# A helical minibinder against a copper-binding protein from Sulfitobacter sabulilitoris

The target, a copper-binding protein: MMVLRATTALGSRKTGACPMLMITRRSAVLAPLAAVFVPTPARSALRHEVVIRNMAFQPASLSIRPGDSVTWVNRGLSRHTVTGTQGRWNTGVLPPGSAATVTFTELGTHAYFCSIHPSMKGRIIVN

The starting binder, 63 residues long: QNDDGEERAIYNRLYYYYRLSLDNDNPQYLLTAIADIKRRYSDPEIQSAASDFEYEYRRRMRQ

Here is the predicted structure of the unmutated complex.
């Protein structure tokens, strides 16, 4: 079982007319030689892995960049969760052999634990 | 020597008795297996796996 967080916050965007809604009026007035900048290619988001085994998260501390994702893979014998300490996110129950992915966009330290085995702790550091 | 292989075998044994208990509506198959495994193996991973099977059995019986 896999938990995907689609950060398609745009899901209901009707403004896809951005190329549309402002073209006819604003650009015509100040068609300054609008600098046609080739946009810098977006950095590809990376996927990182944390293994759950031996009643632990491995690695217990992981540093990533904003927009990256982390996949927890349960290679142990027990069910586990990855539960954000502040309750903002959690994977639900991960049976043995299952995996879940969470995407992190906010800077800072995201501490988490297994709600079934609370002494199992970890953190994601978004820099 | 292959700890992963032995752990998998223990998990498979627990699963077998879990299914046997469900299929026969008789918790004793699973509970006997759990007691034996918890007595034989002190490894926290194995202890937790055995407890998980008891939890899942009881959860299924509530439904």
């Amino acid at each position: 079982m896999m938990v995907l967080r689609a950060t398609t916050a745009l899901g209901s965007r009707k403004t896809g007319a951005c190329p549309m809604l402002m073209i006819t009026r604003r650009s015509a007035v100040l068609a300054p030689l609008a600098a046609v900048f080739v946009p810098t290619p977006a950095r590809s988001a990376l996927r990182h892995e944390v293994v759950i085994r031996n009643m632990a998260f491995q690695p217990a501390s992981l540093s990533i960049r904003p927009g990256d994702s982390v996949t927890w893979v349960n290679r142990g014998l027990s069910r586990h969760t990855v539960t954000g300490t502040q309750g903002r996110w959690n994977t639900g129950v991960l049976p043995p052999g299952s995996a879940a992915t969470v995407t992190f966009t906010e800077l800072g330290t995201h501490a988490y634990f297994c709600s079934i085995h609370p002494s199992m702790k970890g953190r994601i550091i978004v820099n | 020597q292959n700890d992963d292989g032995e752990e998998r075998a223990i998990y498979n044994r627990l699963y077998y008795y879990y299914r046997l208990s469900l299929d026969n509506d008789n918790p004793q198959y699973l509970l006997t297996a759990i007691a034996d495994i918890k007595r034989r193996y002190s490894d926290p991973e194995i202890q937790s796996a055995a407890s998980d099977f008891e939890y899942e059995y009881r959860r299924r019986m509530r439904q």

The site on the target consists mostly of loops. Asn54 and Met55 follow the strand residue Arg53, while Gly76, Leu77, Ser78 and Arg79 form a second stretch, with Pro96 and His117 nearby. All structures and effects described here are computed, and none has been confirmed by experiment.

From helix 1 of the binder, Asp4 and Glu7 form salt bridges with target Arg53, and Glu7 and Tyr11 rest against target Leu77. From helix 3, Glu45 hydrogen-bonds to the target's loop backbone, Ser48 to target Ser78 and His117, and Ala49 lies against target Leu77. Further along, binder Asp52 and Tyr55 meet target Arg79. Each mutant is made from and compared with the reference, meaning the best design so far.

## Helix 3 along the target's loops

With Glu56Tyr, the modelled interaction gets stronger. Binder Glu56 has no lasting contact with the target, whereas the tyrosine lies against target Arg79. An aromatic ring offers a broad surface to an arginine side chain, which plausibly accounts for the gain. This mutant becomes the reference.

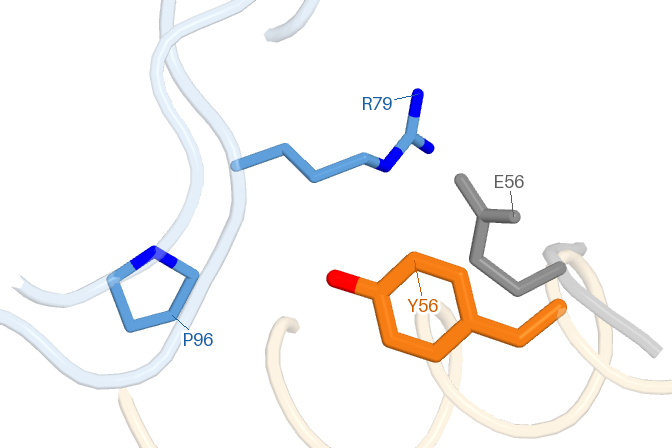
Glu56Tyr, with the old side chain in gray, the new one in orange, and target Arg79 and Pro96 in blue. The close-ups each come from a single predicted structure, whose polar contacts are dashed; the discussion ignores those that don't recur across predictions.

Pro44Asp/Glu45Asp/Asp52Gln makes the modelled interaction far weaker. In the reference, binder Pro44 grazes target Met55, Glu45 hydrogen-bonds to the backbone of target Met55 and Leu77, and Asp52 pairs with target Arg79. The mutant cannot be placed reliably on the target. Shorter reach at position 45 and lost charge at 52 are both possible causes, and the reference stays.

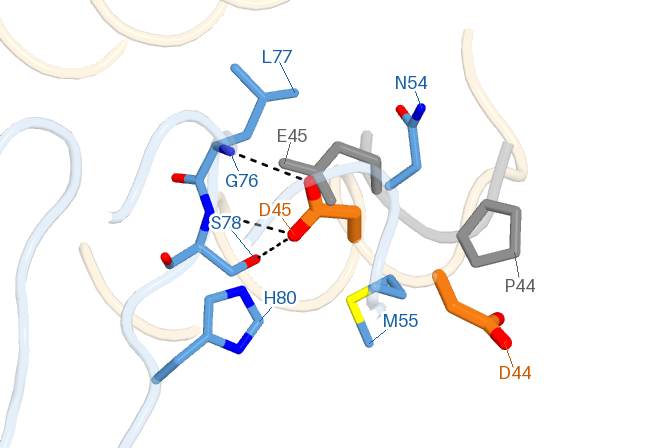
Glu45Asp and Pro44Asp beside target Asn54, Met55, Gly76, Leu77 and Ser78.

## Around target Arg53, Asn54 and Leu77

Asp4Glu/Glu7Lys strengthens the modelled interaction. Binder Glu4 keeps the salt bridge to target Arg53. Lys7 lies against target Leu77, as the glutamate does, and adds a hydrogen bond to target Asn54. Helix 3 adjusts too: Glu45 gives up its backbone bond to target Met55 and its contact with Gly76 but now packs against Met55, and binder Asp52 trades packing for a hydrogen bond at target Ser78. The lysine's new bond may contribute, although the substitutions are not tested separately. Both are carried forward.

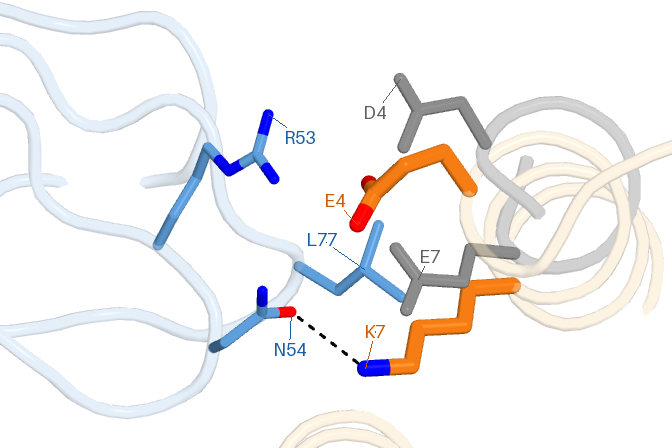
Glu7Lys and Asp4Glu with target Arg53, Asn54 and Leu77.

The single substitution Lys7Arg gives a weaker modelled interaction. Arginine still bonds to target Asn54 but leaves Leu77. Binder Glu45 also loses its packing against target Met55, and binder Asp52 goes back from bonding with target Ser78 to resting on it. Positive charge alone thus seems insufficient, and lysine's slimmer chain may be better at meeting Asn54 and Leu77 together. Lys7 is retained.

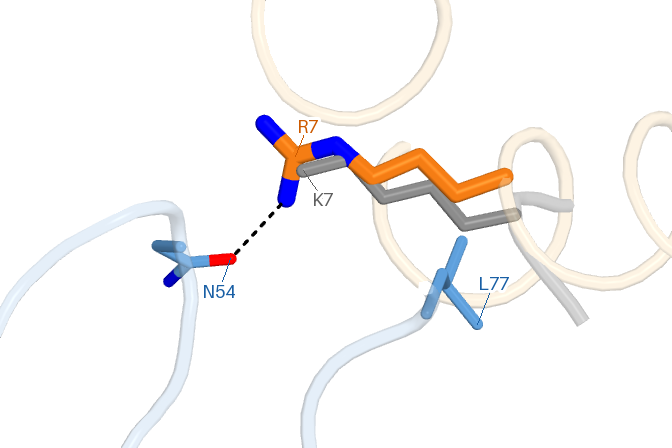
Lys7Arg with target Asn54 and Leu77.

In the Lys7His/Ala49Gln/Tyr55His mutant, the modelled interaction is much weaker, and the reference is unchanged. Binder Lys7 and Ala49 ordinarily touch target Leu77, and binder Tyr55 lies against target Arg79. No dependable arrangement emerges for the mutant. Glutamine may crowd the space that alanine fits, or the histidines may be poor replacements for the longer side chains.

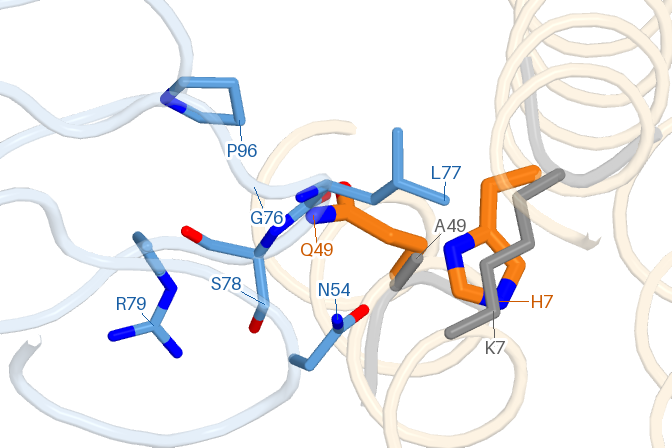
Lys7His and Ala49Gln laid onto the reference pose, near target Asn54, Leu77, Ser78 and Arg79.

Lys7Asp/Glu45Asp weakens the modelled interaction and is not kept. Binder Asp7 touches target Leu77 but lacks the bond to Asn54. Asp45 keeps the backbone bond and packing at target Leu77 and gains a bond to Ser78, yet it merely touches Asn54 and leaves Met55. Binder Tyr11 also comes away from target Leu77, and Asp52 exchanges its bond to target Ser78 for packing. Both aspartates appear too short to reproduce the earlier bonds to target Asn54.

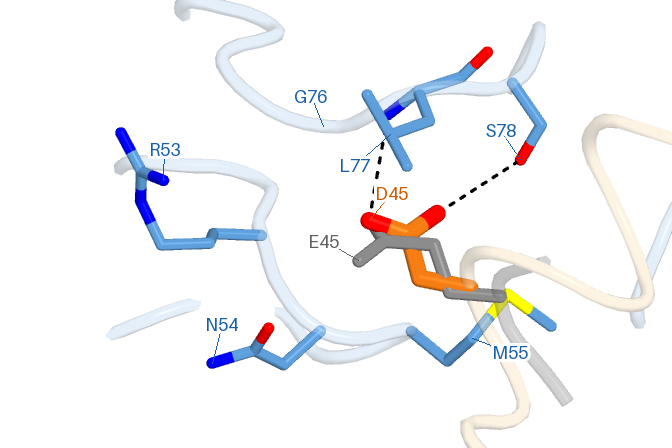
Glu45Asp among target Asn54, Met55, Leu77 and Ser78.

With Glu4Ala/Glu45Lys/Asp52Asn, the modelled interaction weakens sharply. The mutant, whose position on the target is uncertain, lacks the acids that pair with target Arg53 and Arg79. It also puts a hydrogen-bond donor where binder Glu45 accepts bonds from the target backbone. Any of these losses could matter, and all three acids stay in the reference.

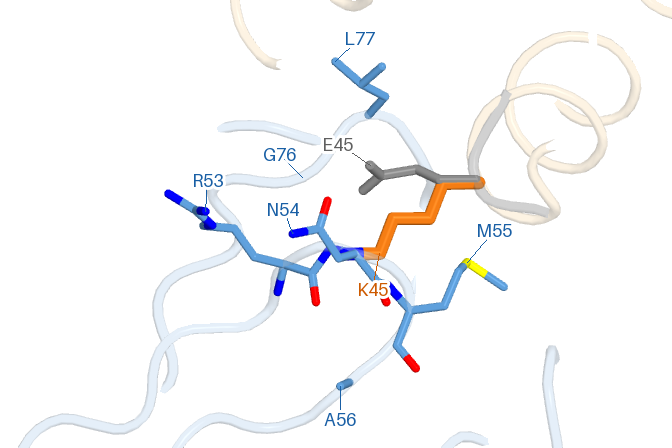
Glu45Lys superimposed on the reference pose, with target Arg53, Asn54, Met55 and Leu77.

Tyr11Lys/Glu45Asp leaves the modelled interaction far weaker and is set aside. It removes the binder ring that rests on target Leu77 and shortens the acid that reaches the backbone of target Asn54 and Leu77. No trustworthy complex is predicted. Since Asp45 still permits a defined complex alongside Asp7, losing Tyr11 may add to the damage.

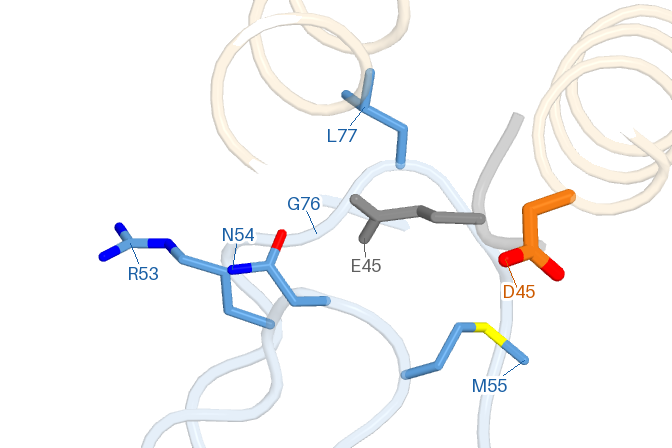
Glu45Asp with target Arg53, Asn54, Met55, Gly76 and Leu77.

## The binder surface around the contact patch

Ser51Asp leaves the modelled interaction about the same. Neither side chain makes a persistent contact with the target, although neighbouring binder Asp52 switches from bonding with target Ser78 to packing against it. That bond therefore seems to count for little by itself. The reference keeps Ser51.

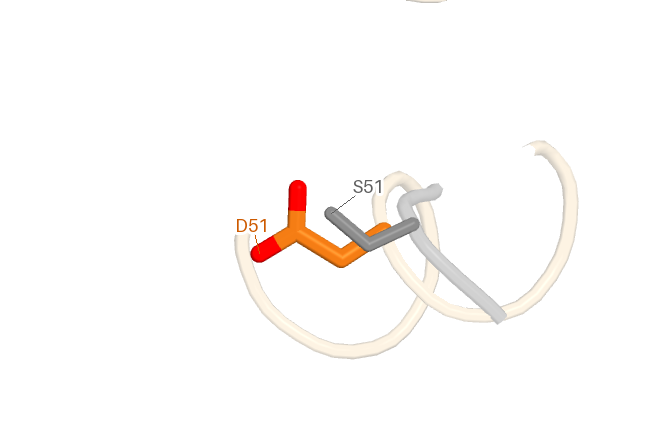
Ser51Asp, with no target residue near enough to draw.

For Asp36Ala/Arg59Glu, the modelled interaction is essentially unchanged. Binder position 36 in helix 2 and position 59 in helix 3 engage the target neither before nor after, which fits the neutral result. Neither substitution is adopted.

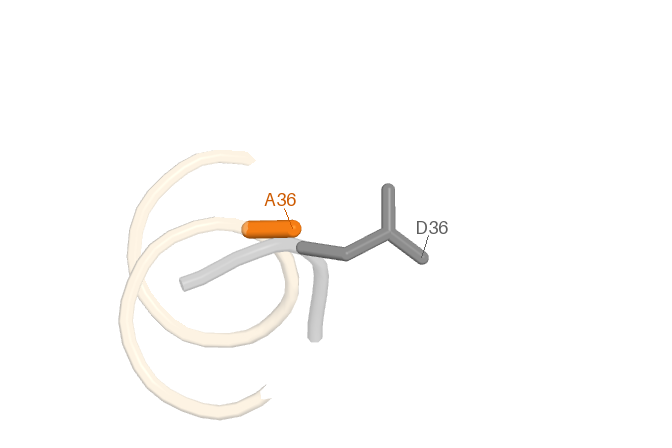
Asp36Ala, with no target residue in drawing range.

Asn2Leu/Asp25Gly/Ile34Val yields a stronger modelled interaction and becomes the reference. Binder positions 2 and 25 lie in loops and 34 lies in helix 2, and none holds a contact with the target in either form. The contacts do not explain this gain.

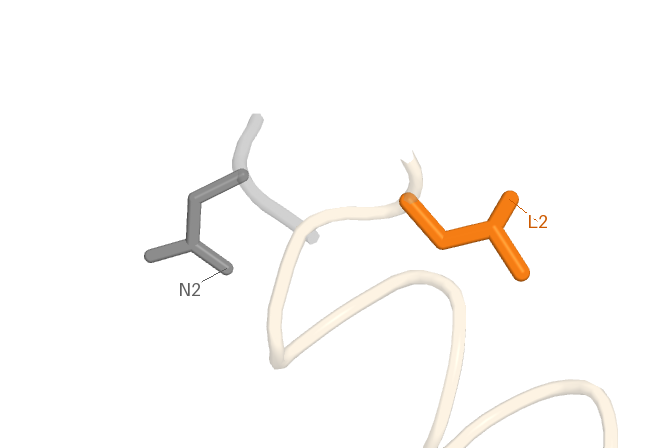
Asn2Leu, with the previous binder laid onto the new pose and no target residue close enough to show.

## Along helix 1

The Glu4Ile/Lys7Met/Ile46Glu mutant has a much weaker modelled interaction and is dropped. Nonpolar side chains at binder positions 4 and 7 cannot supply the salt bridge to target Arg53 or the lysine's bond to target Asn54. In helix 3, Ile46 only brushes target Leu77, but a charge there might disturb the binder's own packing. With no reliable placement for the mutant, these explanations remain conjecture.

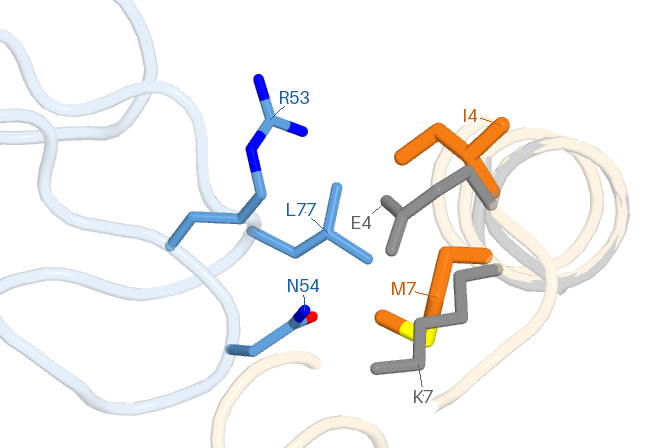
Lys7Met and Glu4Ile overlaid on the reference pose, with target Arg53, Asn54 and Leu77.

With Tyr15Lys/Asn24Arg, the modelled interaction grows stronger, and both substitutions join the reference. These helix 1 positions make no consistent contact with the target before or after. The binder gains positive charge, but the contacts offer no reason for the improvement.

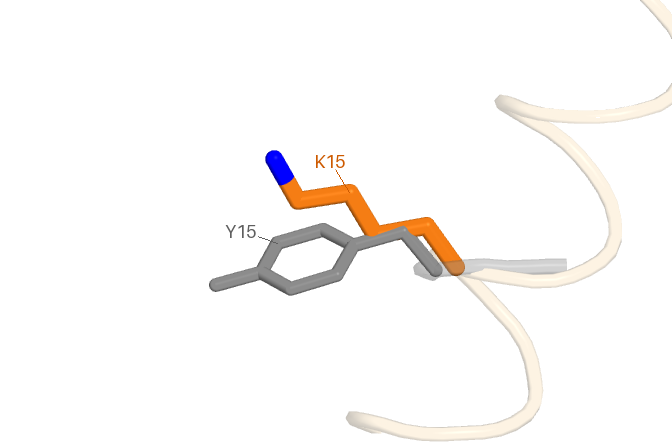
Tyr15Lys, with no target residue close enough to appear.

## Helix 3 against target Met55, Ser78 and their neighbours

Ser48Leu/Asp52Tyr/Tyr55Glu greatly weakens the modelled interaction, so the reference stands. Binder Ser48 normally nestles against target Met55 and His117 while bonding to Ser78 and His117. Binder Asp52 holds target Arg79 by both backbone and side chain, with Tyr55 alongside. The mutant has no well-defined docking, perhaps because bulky residues replace small polar ones at a close-fitting surface.

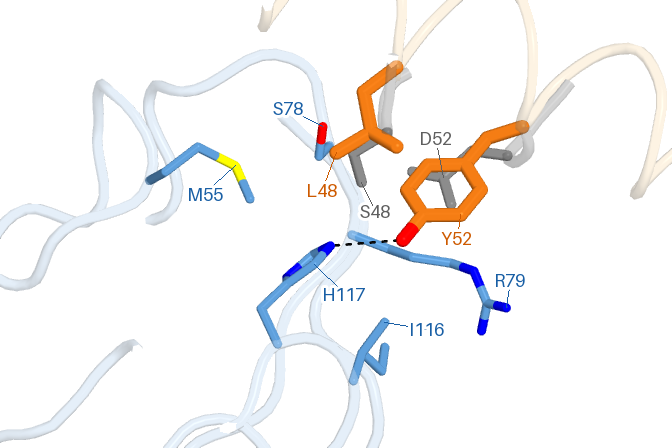
Asp52Tyr and Ser48Leu with target Met55, Ser78, Arg79 and His117.

Under Arg8Glu/Ser48Asn, the modelled interaction becomes far weaker, and neither substitution is kept. Binder Arg8, in helix 1, only skims target Leu77, whereas Ser48 is closely engaged. Asparagine may be too large to copy serine's bonds to target Ser78 and His117. However, the mutant's placement is uncertain, and the charge reversal at position 8 could also contribute.

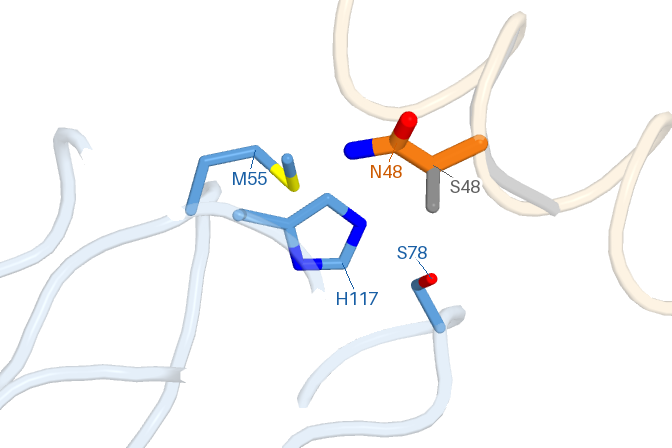
Ser48Asn laid onto the reference pose, with target Met55, Ser78 and His117.

Glu45Leu makes the modelled interaction much weaker. The binder's glutamate bonds to the backbone of target Asn54 and Leu77 while lying against Met55 and Leu77, and with leucine no convincing complex is predicted. Leucine offers nonpolar surface but its side chain cannot accept hydrogen bonds, which suggests that the carboxylate anchors the binder here. Glu45 stays.

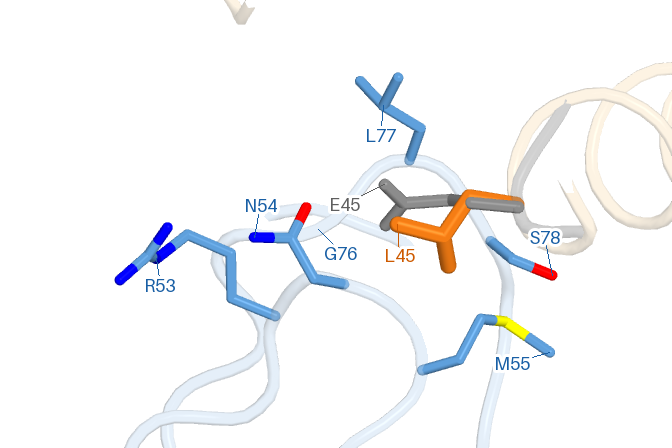
Glu45Leu superimposed on the reference pose, with target Asn54, Met55, Gly76 and Leu77.

## The interface as a whole

The best design overall: QLDEGEKRAIYNRLKYYYRLSLDRGNPQYLLTAVADIKRRYSDPEIQSAASDFEYYYRRRMRQ

It carries Asn2Leu/Asp4Glu/Glu7Lys/Tyr15Lys/Asn24Arg/Asp25Gly/Ile34Val/Glu56Tyr. Its modelled interaction is far stronger than that of the starting binder, and its interface is predicted with confidence. Binder Tyr56 remains, although its contact with target Arg79 is no longer among the steady ones.

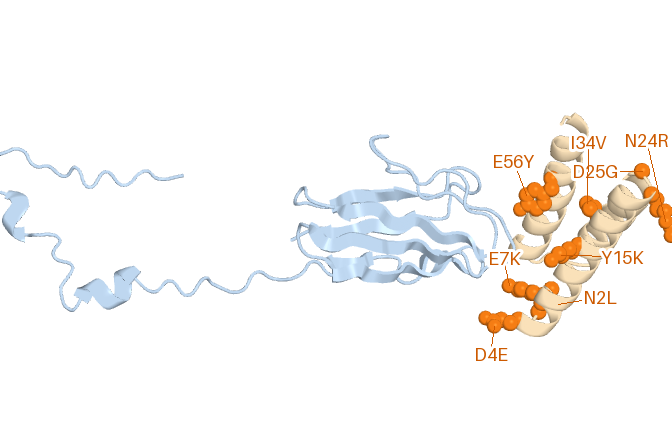
The final complex, with the target in pale blue, the binder in pale orange, and side chains that differ from the start as orange spheres.

The predictions favor a binder that meets the target's loops with precisely sized polar side chains from helix 3. Glutamate at position 45, reaching the backbone of target Asn54 and Leu77, has the most direct support. Serine at 48, by target Ser78 and His117, and aspartate at 52, against target Arg79, also appear important, though they are altered only in combinations.

Around this core, the predictions favor an acid at binder position 4 for target Arg53, lysine at 7 for target Asn54 and Leu77, tyrosine at 11 and alanine at 49 against the same leucine, and tyrosines at 55 and 56 near target Arg79. They disfavor leucine at 45 and arginine at 7. On the less direct evidence of combined substitutions, they also argue against shortening Glu45, enlarging positions 48 and 49, and removing the acids that face the target's arginines.